Nanobody variants against a DUF4440 domain-containing protein

The target is a DUF4440 domain-containing protein: MEKNSIVTAEIELLTAIRNSDIAVLEKLLHDDLLFNMPDGQTITKEFDLNSYRSGKMKIDSLEASDQIINVIGDSAVVAVTVSLKGAYDNNPINGVLKYIRVWKQFDDNLKVIAGSCVQLA

The starting nanobody, numbered sequentially along its chain: QLQLVESGGGLVQAGGSLRLSCTASGSTYRMGWFRQGPGKEREFVASIYVLNGNTYYVDSVKGRFTISRDNAKNTLYLQMNSLKSEDTAVYYCAAKVNPFYTGYTHWGKGTRVTVSS

The predicted pose of the binder on its target:
Amino acid sequence: MEKNSIVTAEIELLTAIRNSDIAVLEKLLHDDLLFNMPDGQTITKEFDLNSYRSGKMKIDSLEASDQIINVIGDSAVVAVTVSLKGAYDNNPINGVLKYIRVWKQFDDNLKVIAGSCVQLA
Amino acid sequence: QLQLVESGGGLVQAGGSLRLSCTASGSTYRMGWFRQGPGKEREFVASIYVLNGNTYYVDSVKGRFTISRDNAKNTLYLQMNSLKSEDTAVYYCAAKVNPFYTGYTHWGKGTRVTVSS
């Protein structure tokens, strides 16, 4: 597993989120994914996808910075800061979040298997 | 802009019951009740997630208070049973409108509950 493959996967993920691209998100998210939201709720892949399918999650801008990638065998841990503007269920979001994401290689595919984020601003 | 309006406060004898209501003017992600007793900081009482209905309570009210929500009326309830003098406080309705913020972003003006012995 090369660090550049994770950089590319992260760009693909953020692009899919920005565009609500369900097909790409289904490919990149592992079926058994667990993710902790800043409010303390643990969500699943299906819960996450449904926020995009329903139109509840709308992204106006999503900008990453301060990315750190540690490759650990067939896995990688990503720390990244994301500036997010958009709306959830028609309520505005304007926040800065710090993520941990864990990628794992499955044959020729990279999938997100875990993550969490905290609110910085 | 989301507004929260509480009602149902009043004077009640210890051991009695009271039901608080909070009507929201718009969509919410998580709703909760907080309270502030005389000379104390505001404290968490209970919350409910809108989508899955999961509830959380501070230990001092477990088994006595029940939080619930009527989705059709966009109204949050707090059923308070077996009231004690220490439950005397102003009760505030609060809401989060998205999962990305740690804190509650919208607050009602509160409703007073007085528990007499």

All structures and outcomes here are predictions rather than measurements, and real binding may differ.

Problem 1. What do the binder substitutions N52->D and G103->N do together?

Solution. The variant is predicted to bind better and becomes the parent sequence, the basis for further changes. Position 52 still only grazes target Q41, and position 103 loses its faint contact with target Q119. Binder Y29 gains packing on target F47, but neither substitution can be credited alone.

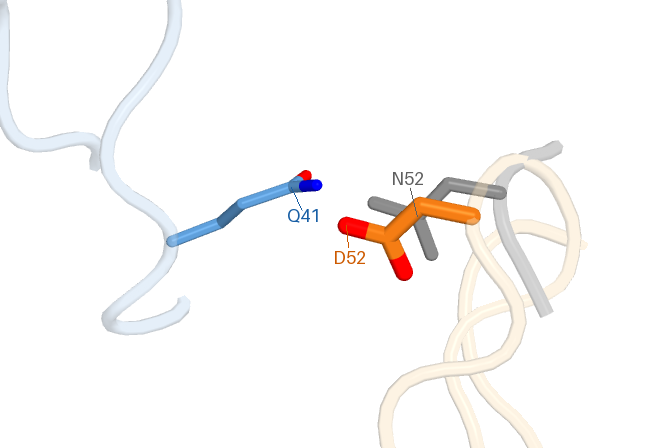
N52->D beside target Q41, with the old side chain gray, the new one orange and the target blue. Throughout, dashed lines are the polar contacts of just the one model drawn; only those that persist from model to model count as bonds in the text.

Problem 2. How does S27->Y, in the binder's CDR1 loop, fare?

Solution. It is predicted to bind far worse. Serine packs against target D89 and hydrogen-bonds to it, while its backbone bonds to target N91. Tyrosine may be too bulky here, though the variant cannot be placed reliably.

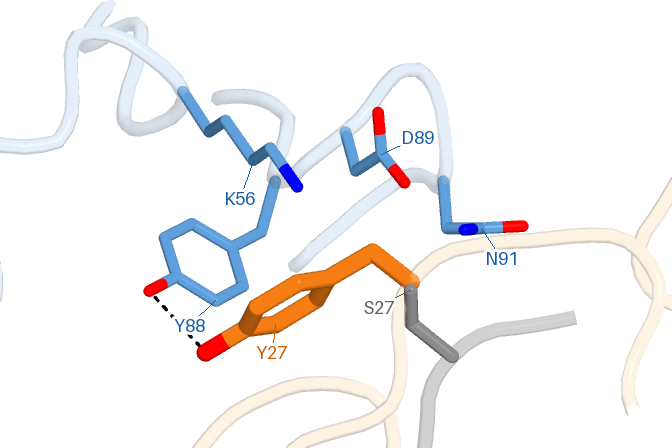
S27->Y with target K56, Y88, D89 and N91.

Problem 3. What follows from T105->D, late in CDR3?

Solution. Tighter binding is predicted, and D105 joins the parent sequence. Neither side chain touches the target steadily, so direct contacts do not explain the gain. Among other shifts, binder N98 gains a hydrogen bond to the backbone of target N94.

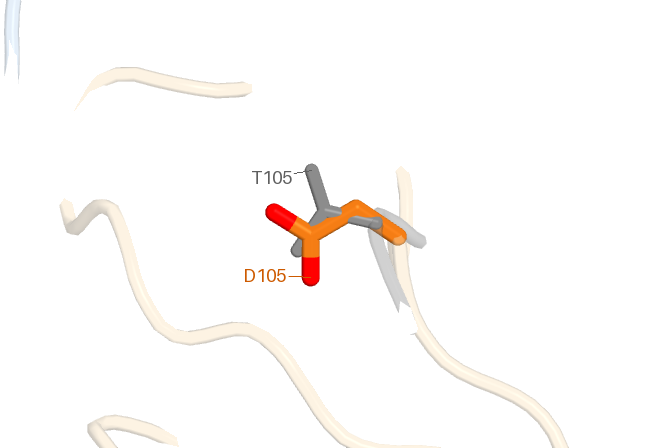
T105->D, with no target residue close enough to draw.

Problem 4. What happens when F100->L and Y101->F are combined in CDR3?

Solution. This variant is predicted to bind far more weakly, and its position on the target is uncertain. In the parent sequence, F100 sits among the hydrophobic target residues M37, M57, L84, I93 and L97, and Y101 rests on target Q119. Either substitution could be responsible.

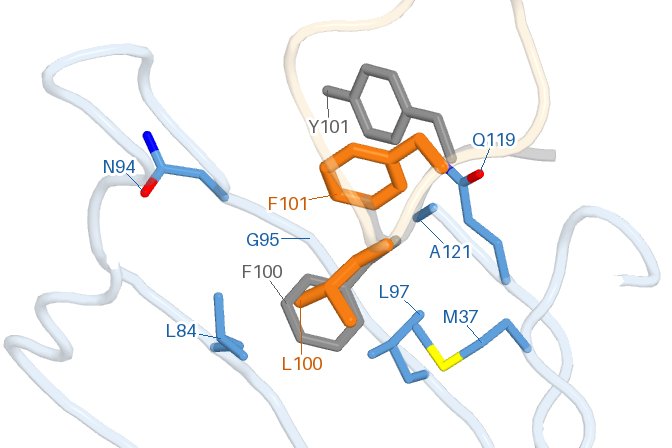
F100->L and Y101->F with target M37, L84, N94, L97 and Q119.

Problem 5. How does the binder respond to Y101->G with T102->V?

Solution. It is predicted to bind worse. Glycine gives up the ring that lay against target Q119, whereas valine keeps threonine's packing on target P38 and its backbone hydrogen bond to Q119. This suggests position 101 without isolating it.

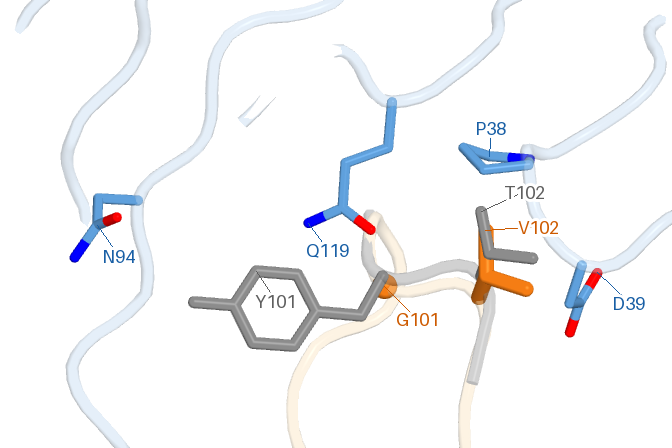
Y101->G and T102->V with target P38, D39, N94 and Q119.

Problem 6. What is the effect of Y29->M in CDR1?

Solution. Predicted binding is much weaker. Methionine still meets target F47 and Y88, but lacks tyrosine's hydrogen bond to target Q41. Binder R30 and Y49 also lose their polar links to target D39, so the tyrosine may support a wider network.

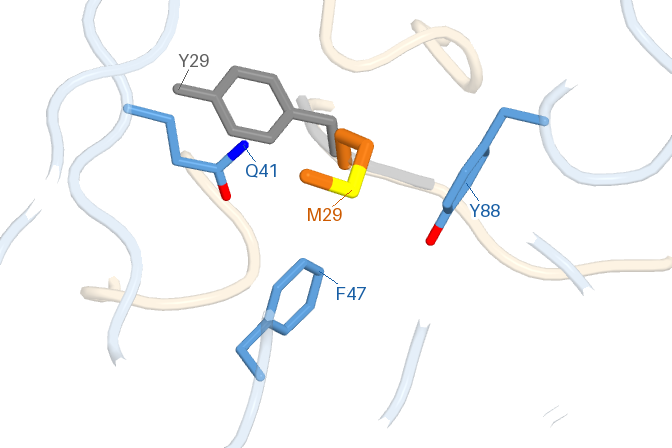
Y29->M with target Q41, F47 and Y88, the old binder laid onto the new pose.

Problem 7. Does L51->S, in CDR2, help or hurt?

Solution. The variant is predicted to bind worse. Leucine lies across target F47, N50, S51 and K56, a largely helical patch. Serine only brushes target Q41 and F47, and is probably too short to cover this surface.

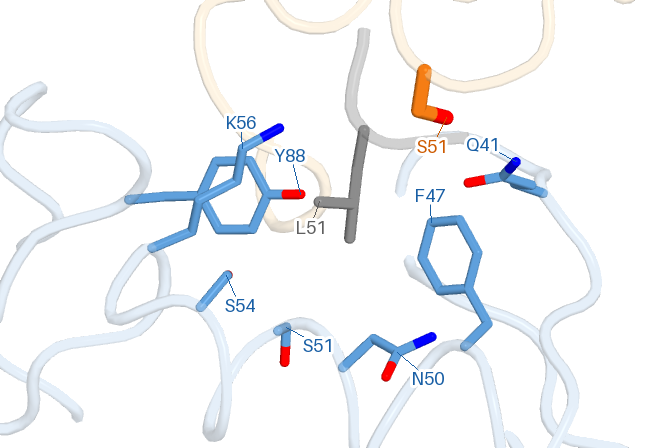
L51->S with target Q41, F47, N50, S51 and K56.

Problem 8. How does F100->R compare with the parent sequence?

Solution. It is predicted to bind far worse, with no dependable placement on the target. A likely reason is the cost of burying a charge in the hydrophobic pocket that phenylalanine occupies.

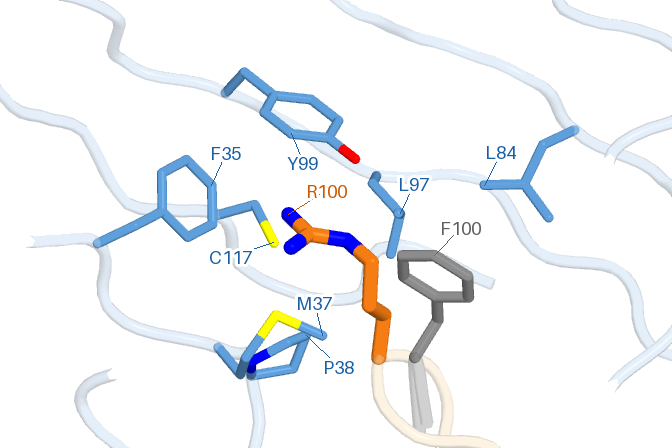
F100->R laid onto the earlier pose, with target F35, M37, L84, L97 and Y99.

Problem 9. What does L51->Y do?

Solution. Weaker binding is predicted. Tyrosine keeps contact with target F47 and hydrogen-bonds to target Q41, but leaves target N50, S51 and K56. The new bond apparently does not repay the lost fit.

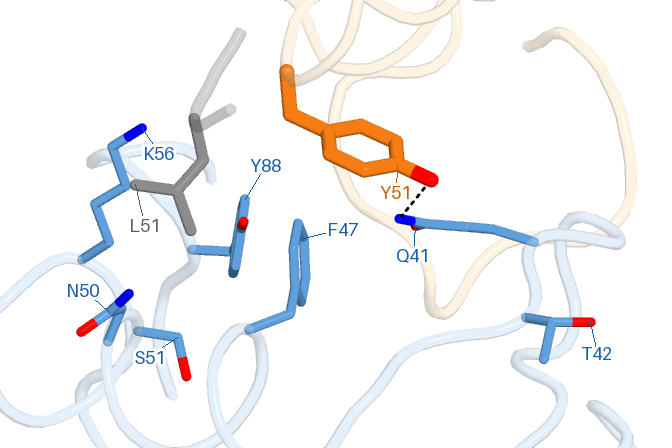
L51->Y with target Q41, F47, N50, S51 and K56.

Problem 10. What happens with Y101->G alone?

Solution. This variant is predicted to bind more weakly. Packing on target Q119 dwindles to a light touch, and binder Y29 loses its bond to target Q41. Glycine removes the ring and may loosen the loop, which could suffice to explain Problem 5.

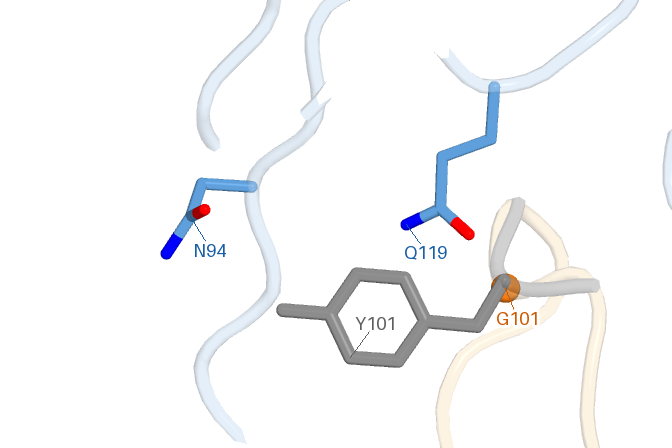
Y101->G with target N94 and Q119.

Problem 11. How do Y49->L, in CDR2, and F100->W fare together?

Solution. The variant is predicted to bind far worse. Leucine trades a hydrogen bond to target D39 for contact with target F47. The larger tryptophan reaches target P38 and C117 but loses I93, perhaps sitting differently in the pocket. The two effects cannot be separated.

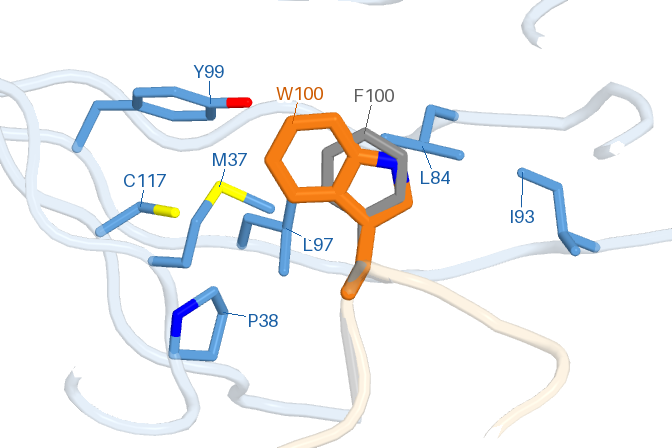
F100->W with target M37, P38, L84, I93, L97 and C117.

Problem 12. What comes of Y49->I?

Solution. It is predicted to bind more tightly, and I49 enters the parent sequence. Isoleucine gives up the hydrogen bond to target D39, stays against target Q41 and adds target F47. Nonpolar contact with that ring seems worth more than the bond. Leucine made the same exchange, casting suspicion on tryptophan in Problem 11.

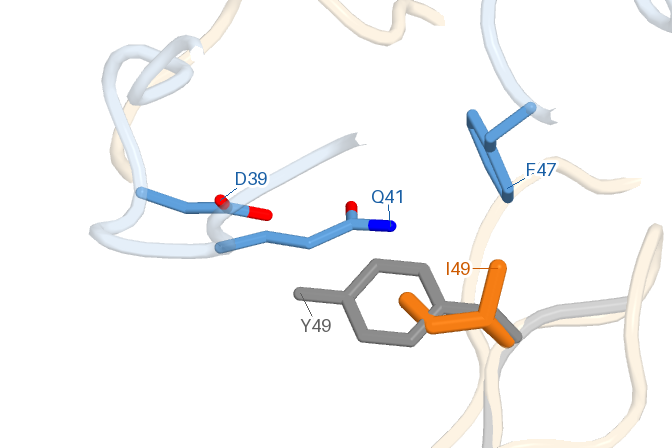
Y49->I with target D39, Q41 and F47.

Problem 13. Which way does L51->F move the design?

Solution. The variant is predicted to bind worse. Phenylalanine retains all of leucine's partners and adds target S54, so the contacts do not explain the decline. Touching more residues need not mean fitting better.

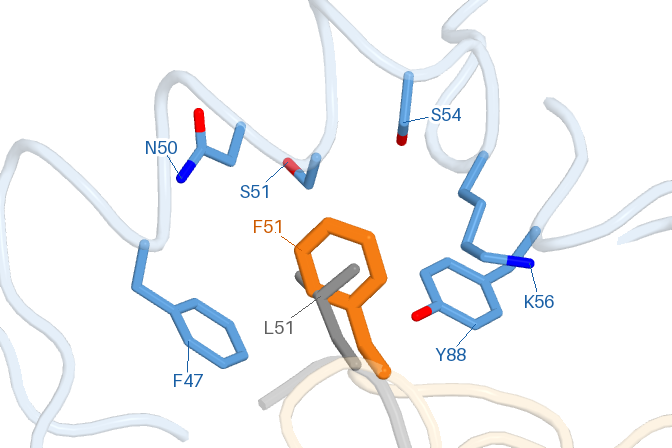
L51->F with target F47, N50, S51, S54 and K56.

Problem 14. What results from pairing D52->N with T102->V?

Solution. Much weaker binding is predicted. Position 52 remains on target F47 but loses its negative charge. Valine keeps the backbone bond to target Q119 and meets target P38, but has no hydroxyl for threonine's side-chain bond to Q119. Either loss, or both, may matter.

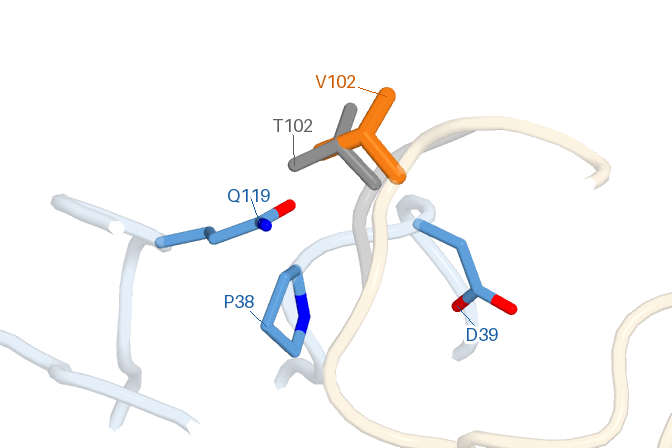
T102->V with target P38, D39 and Q119.

Problem 15. How does the binder fare with P99->L and T102->N?

Solution. It is predicted to bind far more weakly, and no trustworthy arrangement emerges. In the parent sequence, proline nestles against target M57, Y88 and I93 and may stiffen CDR3, while threonine bonds to target Q119. Neither substitution can be singled out.

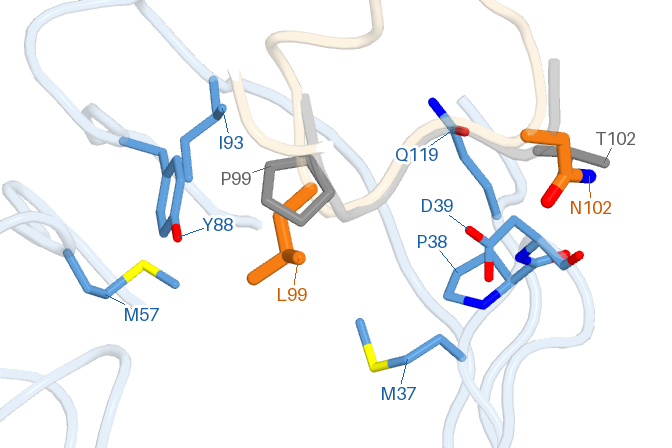
P99->L and T102->N with target P38, M57, Y88, I93 and Q119.

Problem 16. What is the effect of F100->I?

Solution. The variant is predicted to bind far worse. Isoleucine holds target I93 and L97 but no longer reaches M37, M57 or L84. Hydrophobicity alone appears insufficient without phenylalanine's length and flat shape.

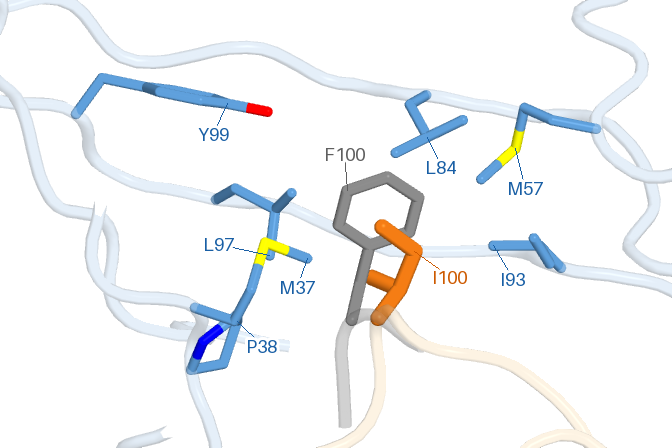
F100->I with target M37, M57, L84, I93 and L97.

The best design overall carries Y49->I, N52->D, G103->N and T105->D: QLQLVESGGGLVQAGGSLRLSCTASGSTYRMGWFRQGPGKEREFVASIIVLDGNTYYVDSVKGRFTISRDNAKNTLYLQMNSLKSEDTAVYYCAAKVNPFYTNYDHWGKGTRVTVSS

It is predicted to bind far better than the starting nanobody, with moderate confidence in the modelled interface.

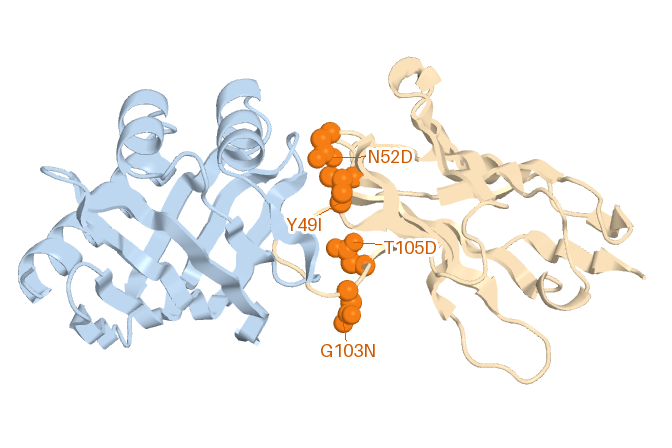
The final complex, with the target pale blue, the binder pale orange and side chains that differ from the start as orange spheres.

The predictions favor a binder that fills the target's hydrophobic pocket with F100. Beside it, the best design sets P99 against target M57, Y88 and I93, and offers target Q119 the ring of Y101 and the hydroxyl of T102, although P99 and T102 were never changed alone. Around target F47, they favor aliphatic side chains at binder positions 49 and 51, isoleucine and leucine respectively, with Y29 both packing and bonding to target Q41.

A small polar S27 suits target D89 and N91, and binder R30 and K96, never varied, form salt bridges with target D39. Binder D52 and N103 are favored as a pair and D105 individually, for unclear reasons. The substitutions to avoid are arginine or isoleucine at 100, tyrosine at 27, methionine at 29, glycine at 101, and serine or an aromatic ring at 51.